Side-chain swaps in a minibinder against a bacterial MaoC family dehydratase

A phenylalanine set between two glycines marks the binding site on the target, a bacterial MaoC family dehydratase. All structures and binding effects described here are predicted by computation, and none is measured.

Target sequence: MATRRLPGVGERARSRRSFTAGDVAAFAEVTGDRNPVHLDEEFAAHSGFGARIVHGMLTASLLSCLLGTELPGEGSIYLNQSLAFRAPIFLDEEVEASVEVTAVDVRRRRVTLATRVTKPDGTVAVSGEALILIE

Starting minibinder, 91 residues: MKYTLVVTIMTEDGLKKYEYEVESDESPNELVVRLARESAEKYREELKDEDAMLFANLFDENGKPVASAMIAMQNPNSVQLVGPNGVRVVR

Predicted complex (target, then binder):
Amino acid sequence: MATRRLPGVGERARSRRSFTAGDVAAFAEVTGDRNPVHLDEEFAAHSGFGARIVHGMLTASLLSCLLGTELPGEGSIYLNQSLAFRAPIFLDEEVEASVEVTAVDVRRRRVTLATRVTKPDGTVAVSGEALILIE
Amino acid sequence: MKYTLVVTIMTEDGLKKYEYEVESDESPNELVVRLARESAEKYREELKDEDAMLFANLFDENGKPVASAMIAMQNPNSVQLVGPNGVRVVR
């Protein structure tokens, strides 16, 4: 039945979230990424960052959540994602993930989205681009 | 009081570190905010990376961390205190 609706250029979705020490510990357990800069306060205090930081890939996972559940949403197939990590995210720091449709290939049912994670002051922590297939 | 200031700058080419000895009667939080802003201004022209982030970390005479801040190099109003309880915006 039904082909899913293709979104239009300029459509956007956003979400806000922070990550606790518990969230980071769970990510480390699932992935095996136990780098002490994420887990060990004493190590992180001497790391140049001054405190524990959220795994860059965990922060970026907010983009996957938006793409898969909101825009384009259910049925989206992730084909490509570029990521640049511009600033660290600290534990309990609120961030905003956002996606915006920048191009749509109707024949191939491909959607290109600009993707970002930003801090409240406007600092870009993660930037990139997603390519999504919508069946 | 005497402190060691470590300035770390995150650039596309990696991390650059600078270390200074500092004396001040300011509280550690007031001091680290001021030094973060001063360091950002000092290094902004030399590094020429507008997207760079600067971190300032103060340590006491025993090497114990006492205050930390971060700042976006191109935005002096972006300074934030950093600590185990997260990030706090400084006006």
């Amino acid at each position: 039945m039904a082909t899913r609706r293709l979104p239009g250029v300029g459509e956007r979705a956003r979400s806000r979230r922070s990550f606790t020490a518990g969230d980071v510990a769970a990510f480390a357990e699932v992935t095996g990424d136990r780098n002490p800069v994420h887990l060990d306060e004493e190590f992180a205090a001497h790391s140049g960052f001054g405190a524990r930081i959220v795994h860059g890939m965990l922060t970026a996972s907010l983009l996957s959540c938006l793409l898969g559940t909101e825009l384009p949403g259910e049925g989206s197939i992730y084909l490509n994602q570029s990521l640049a990590f511009r600033a660290p995210i600290f534990l309990d720091e609120e961030v905003e993930a956002s996606v915006e449709v920048t191009a749509v290939d109707v024949r191939r049912r491909r959607v290109t989205l600009a993707t970002r994670v930003t801090k409240p002051d406007g600092t870009v922590a993660v930037s990139g681009e997603a390519l999504i297939l919508i069946e | 009081m005497k402190y060691t200031l470590v300035v770390t700058i995150m650039t596309e080419d990696g991390l650059k570190k600078y270390e200074y000895e500092v004396e001040s009667d300011e509280s550690p939080n007031e001091l680290v905010v001021r030094l973060a802003r001063e360091s950002a201004e000092k290094y902004r022209e030399e590094l020429k990376d507008e997207d760079a982030m600067l971190f300032a970390n103060l340590f006491d005479e025993n090497g114990k961390p006492v205050a930390s801040a971060m700042i976006a190099m191109q935005n002096p109003n972006s300074v934030q205190l950093v600590g185990p309880n997260g990030v706090r915006v400084v006006r």

At the outset, binder Phe55 lies against this residue, target Phe49, and against target Pro88. On the same strand, binder Met53 meets target Ala87, binder Asn57 hydrogen-bonds to the backbone of target Gly48, and binder Phe59 rests on target His46. Each candidate carries swaps in the binder and is made from, and compared with, the incumbent, the best design so far.

The candidate with p.Met10Leu, p.Lys48Glu and p.Ser68Phe is predicted to bind less well and is dropped. In the incumbent, strand residues Met10 and Ser68 graze the target near Phe49 and Gly50, while helical Lys48 makes no lasting contact. The candidate cannot be placed reliably. A phenyl ring may crowd target Gly50, but no swap is isolated.

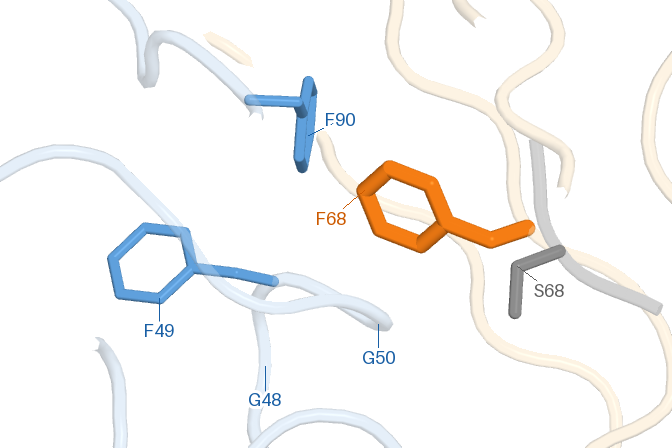
The p.Ser68Phe swap, with the old side chain gray, the new one orange, and target Gly48, Phe49, Gly50 and Phe90 blue. Here and below, any dashes link polar atoms that lie close in one sampled model; a bond that most other predictions lack is treated as absent in the text.

With p.Phe55His, p.Asn57Lys and p.Val87Ser, the modelled interface is far worse, so the incumbent stays. No dependable binding mode emerges. The swaps replace the ring on target Phe49, the amide bonded to target Gly48 and a valine against target Phe90 and Glu93, and any of these losses could contribute.

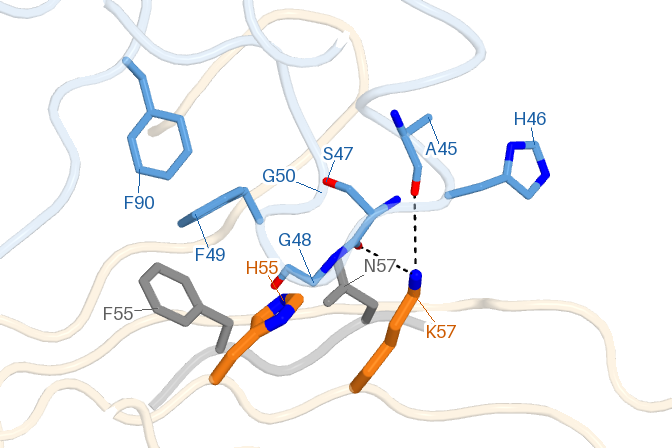
The p.Phe55His and p.Asn57Lys swaps beside target Ala45 through Gly50 and Phe90.

The computed outcome for p.Met10Asp is a loss, and it is not kept. Methionine on the first strand brushes target Phe49, Phe85, Arg86 and Pro88, whereas the aspartate candidate has no clear placement. This largely nonpolar patch probably offers little compensation for stripping water from a carboxylate.

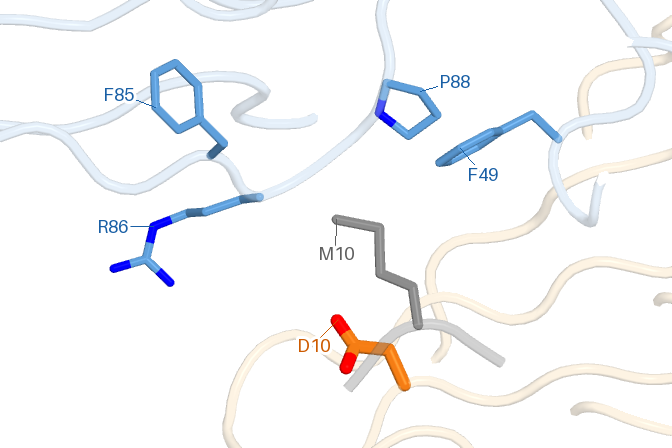
The p.Met10Asp swap near target Phe49, Phe85, Arg86 and Pro88.

Together, p.Thr8Val, p.Gln80Arg and p.Val82Thr seem to do little to predicted binding and are set aside. Among these strand positions, Val8 sits closer against target Gly48, Arg80 gives up faint contacts, and Thr82 keeps target Phe90 but loses Ala51. Binder Asn57 adds a hydrogen bond to the target Gly50 backbone, so gains and losses may cancel.

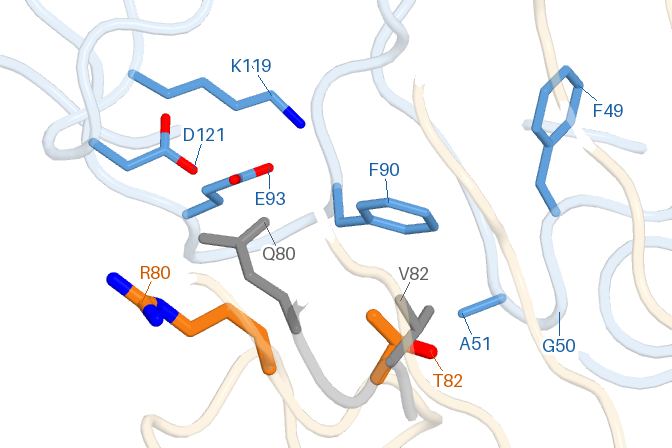
The p.Val82Thr and p.Gln80Arg swaps with target Ala51, Phe90, Glu93, Lys119 and Asp121.

For p.Asn29Ser, the computed call is neutral, and the incumbent stands. Neither side chain at this helix position holds contact with the target.

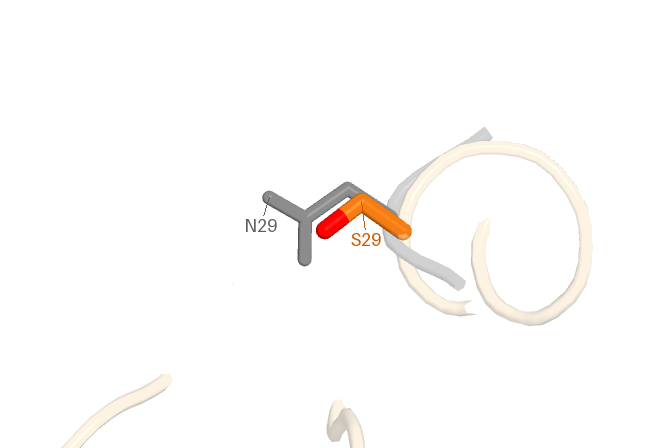
The p.Asn29Ser swap, with no target residue near enough to draw.

With p.Ser68Ala, the binder is expected to bind much as before, and the swap is not adopted. Both small side chains on the fourth strand only skim target Gly50, although binder Met70 now also reaches target Pro88.

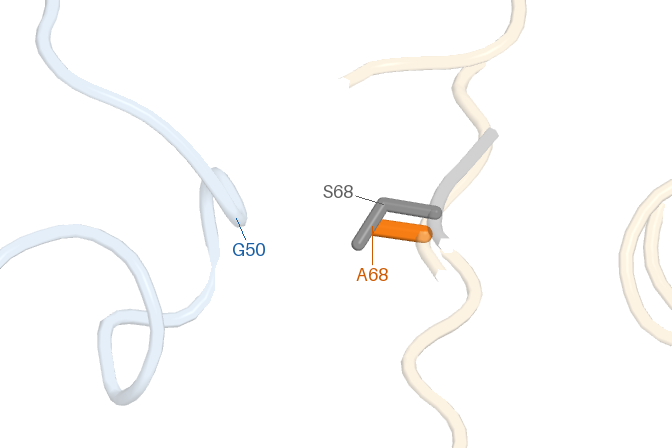
The p.Ser68Ala swap opposite target Gly50.

The predicted verdict on p.Glu12Ala, p.Asn57Ser and p.Gly86Ala is strongly detrimental, and the candidate, which lacks a reliable placement, is discarded. Binder loop residues Glu12 and Gly86 only graze target Arg86 and Leu91, respectively. Serine may be too short to keep the hydrogen bond from Asn57 to target Gly48, though the three effects cannot be separated.

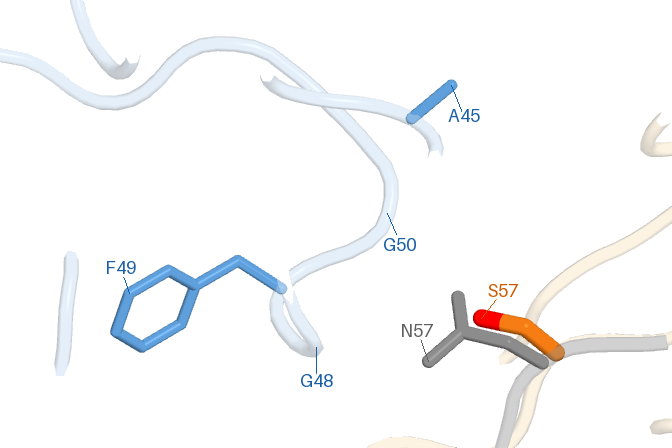
The p.Asn57Ser swap, laid onto the incumbent's pose, with target Ala45, Gly48, Phe49 and Gly50.

The modelled interface for p.Thr8Gln is about equal to that of the incumbent, which remains. Glutamine, like threonine, lightly touches target Gly48. Elsewhere, binder Met70 gains target Pro88 while binder Phe59 loses target His46.

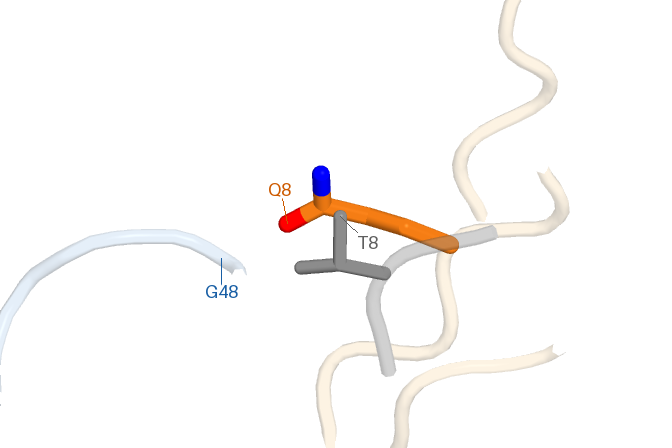
The p.Thr8Gln swap beside target Gly48.

The computed outcome for p.Asn29Ser, p.Ser68Ala and p.Ser78Thr is a large gain, and this candidate becomes the incumbent. Loop residue Thr78 presses against target Asp121, which serine only brushes, and Ala68 settles onto target Gly50. Binder Met10 closes on target Phe49, and binder Met53 and Met70 on target Pro88, although binder Pro65 leaves target His46. Since the first two swaps are each neutral alone, the added methyl of threonine, or the combination, plausibly seats the sheet better.

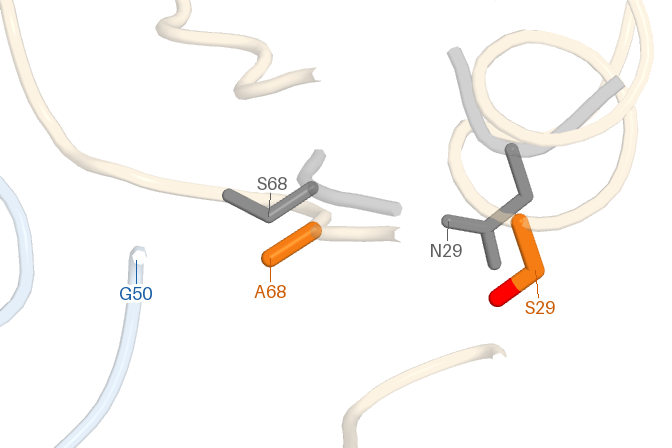
The p.Ser68Ala and p.Asn29Ser swaps, with target Gly50.

The set p.Lys17Asn, p.Met70Tyr and p.Asn75Gln seems to hurt predicted binding and is rejected. Asn17 loses light contacts around target Ser47. Tyr70 keeps target Phe90 but trades Pro88 for hydrogen bonds to target Glu93 and Lys119. Loop residue Gln75 holds target Asp121 and adds Gly122, yet binder Thr78 and Gln80 lose their packing on that aspartate, and Gln80 its bond to target Lys119. The new contacts apparently do not repay those displaced.

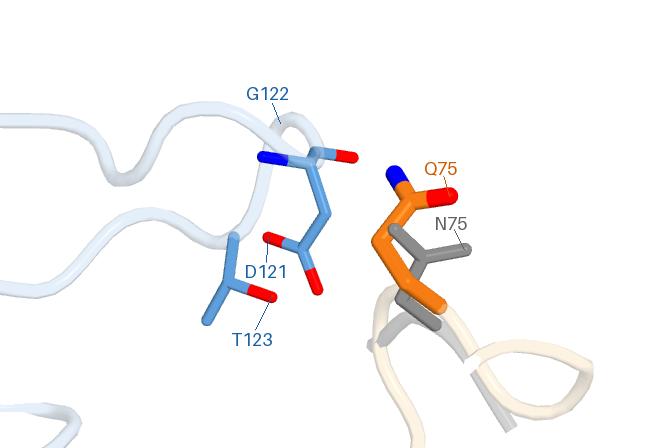
The p.Asn75Gln swap with target Asp121, Gly122 and Thr123.

For p.Gln74Gly, the computed call is strongly unfavorable, so glutamine stays. This loop residue lies across target Thr123 and Val124 and hydrogen-bonds to the latter's backbone. Glycine keeps none of this and may loosen the loop. Binder Asn75 and Gln80 pick up contacts with target Thr123, but packing is lost at binder Met53, Phe59 and Ala68.

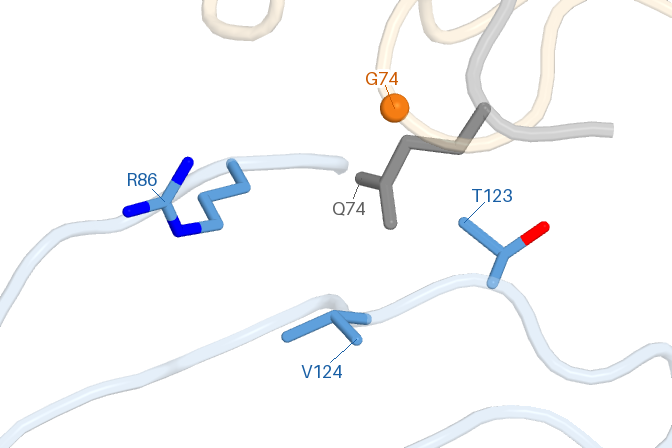
The p.Gln74Gly swap with target Arg86, Thr123 and Val124.

With p.Met53Phe, the binder is expected to bind far less readily, and methionine is retained. The ring keeps target Ala87 and Pro88 and adds Arg86, so the contacts do not explain the loss. A flexible chain may simply fit here better than a rigid ring.

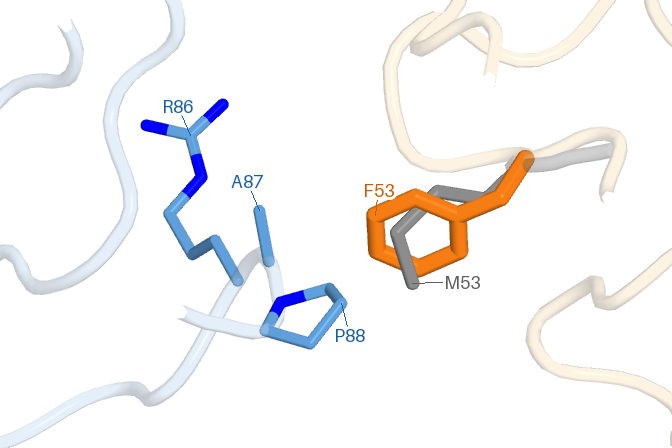
The p.Met53Phe swap against target Arg86, Ala87 and Pro88.

The predicted verdict on p.Thr78Ser is strongly detrimental, and the incumbent holds. Serine again only grazes target Asp121, and the closer packing of binder Met10, Met53 and Ala68 recedes, despite gains at binder Pro65 and Val82. This reversal isolates Thr78 as necessary for the earlier gain and suggests that one methyl group influences how the whole sheet sits.

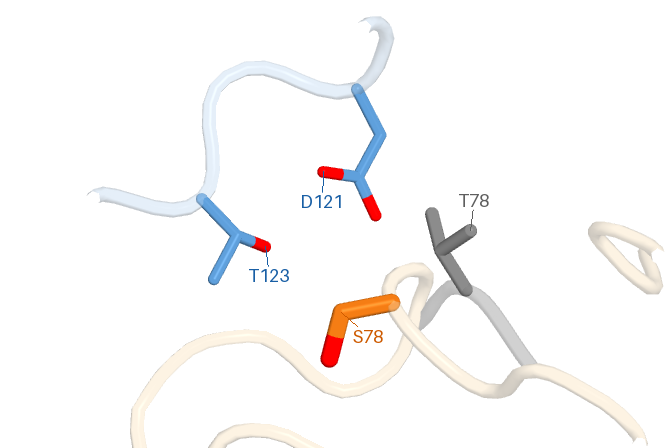
The p.Thr78Ser swap near target Asp121 and Thr123.

The modelled interface for p.Val82Leu roughly matches the incumbent's, and valine stays. Either aliphatic side chain on the fifth strand covers target Phe90, which suggests some latitude in size. Binder Thr78 shifts from packing to hydrogen bonding with target Asp121.

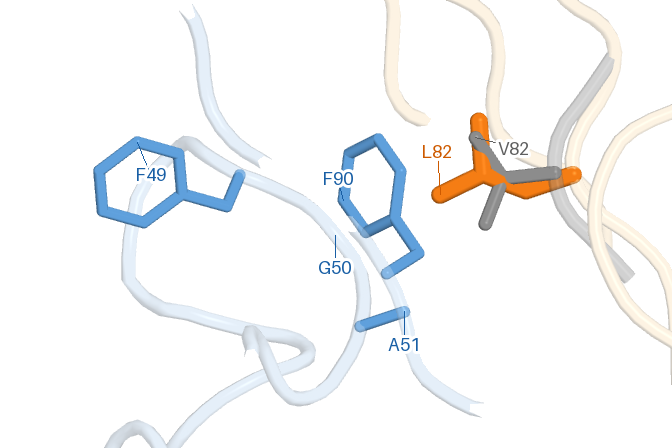
The p.Val82Leu swap with target Phe49, Gly50, Ala51 and Phe90.

The computed outcome for p.Lys17Ala is a gain, making this candidate the incumbent. Lysine on the second strand brushes target His46, Ser47 and Gly48, while alanine makes no lasting contact. Binder Thr78 exchanges packing for a hydrogen bond to target Asp121, and binder Gln80 gains one to target Thr123. Removing a long, charged side chain with no firm partner may let the interface settle.

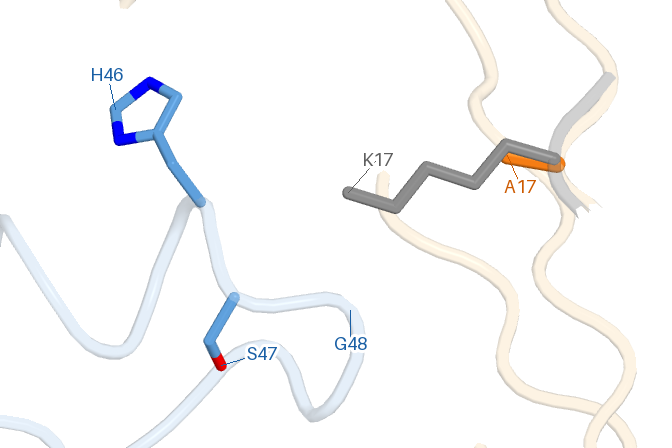
The p.Lys17Ala swap near target His46, Ser47 and Gly48.

Together, p.Phe59Glu, p.Ala68Gly and p.Ala72Lys seem to hurt predicted binding badly and are dropped. The original strand residues give nonpolar contact to target His46, Gly50 and Thr123, respectively, and the candidate has no trustworthy placement. Two new charges and a missing methyl are all possible causes.

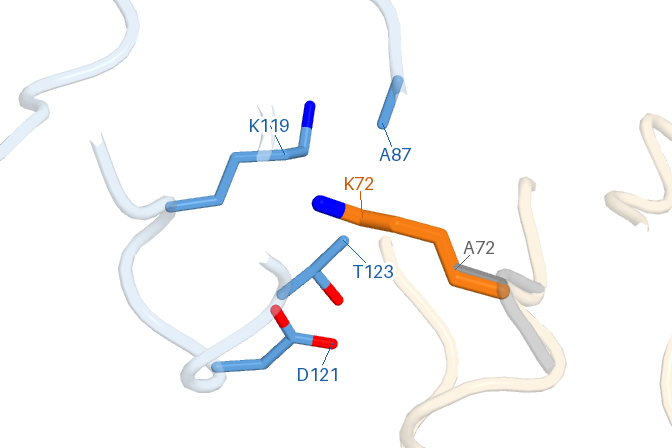
The p.Ala72Lys swap, laid onto the incumbent's pose, with target Ala87, Lys119, Asp121 and Thr123.

For p.Met53His, p.Pro65Lys and p.Gln80Asn, the computed call is strongly unfavorable, and none is kept. His53 and loop residue Lys65 add hydrogen bonds to the target backbone at Arg86 and Gly50, and binder Glu50 forms a salt bridge with target Arg86. However, the shorter Asn80 loses the bonds to target Lys119, Asp121 and Thr123, and binder Ala68 and Met70 lose their packing. These losses presumably outweigh the additions, though no single swap can be blamed.

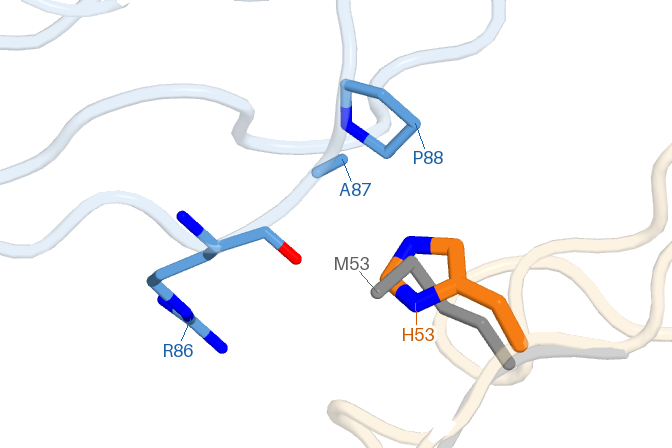
The p.Met53His swap with target Arg86, Ala87 and Pro88.

With p.Phe55Leu, the binder is expected to bind less readily, so phenylalanine remains. Leucine still meets target Gly48 and Phe49 but not Pro88, suggesting that the larger ring is needed to bridge the two target loops.

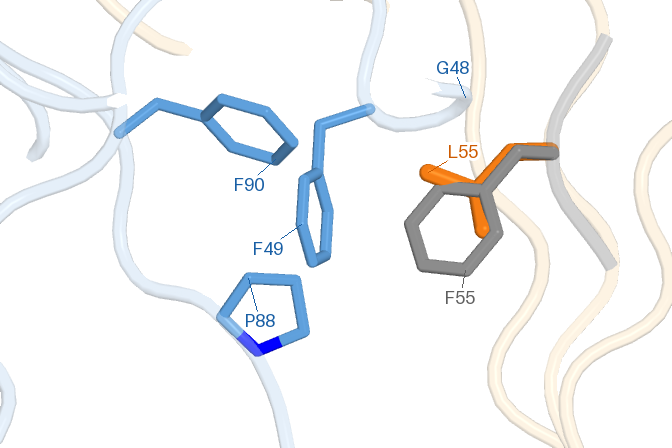
The p.Phe55Leu swap with target Gly48, Phe49, Pro88 and Phe90.

The best design overall carries p.Lys17Ala, p.Asn29Ser, p.Ser68Ala and p.Ser78Thr. Its interface is modelled with confidence, and it is predicted to bind far better than the starting design.

Final sequence: MKYTLVVTIMTEDGLKAYEYEVESDESPSELVVRLARESAEKYREELKDEDAMLFANLFDENGKPVAAAMIAMQNPNTVQLVGPNGVRVVR

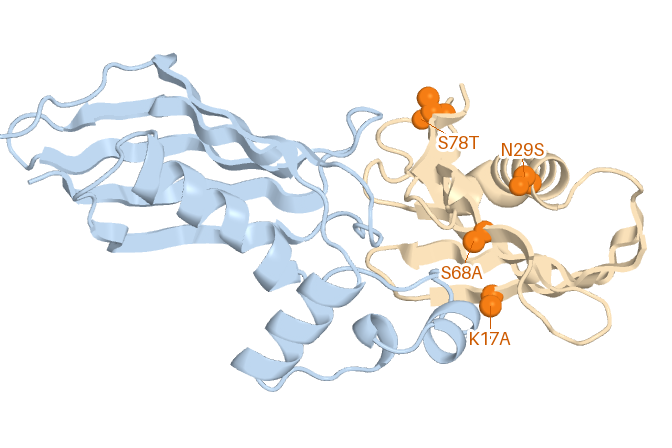
The final complex, with the target pale blue, the binder pale orange and side chains that differ from the start as orange spheres.

The predictions favor a mostly nonpolar sheet laid over target Phe49, Pro88 and Phe90. On the binder, that means an aromatic Phe55, flexible methionines at 10, 53 and 70, a small residue at 68, and valine or leucine at 82. Binder Asn57 bonds to the target Gly48 backbone and binder Asp51 pairs with target Arg86, though neither is tested alone. The target loop from Lys119 to Val124 is best served by binder Gln74 and Thr78, supported by the amides of Asn75 and Gln80, while alanine is preferred to lysine at peripheral binder position 17. The predictions disfavor a carboxylate at binder position 10, a ring at 53, smaller side chains at 55, 74 or 78, and new hydrogen bonds that come at the cost of existing packing.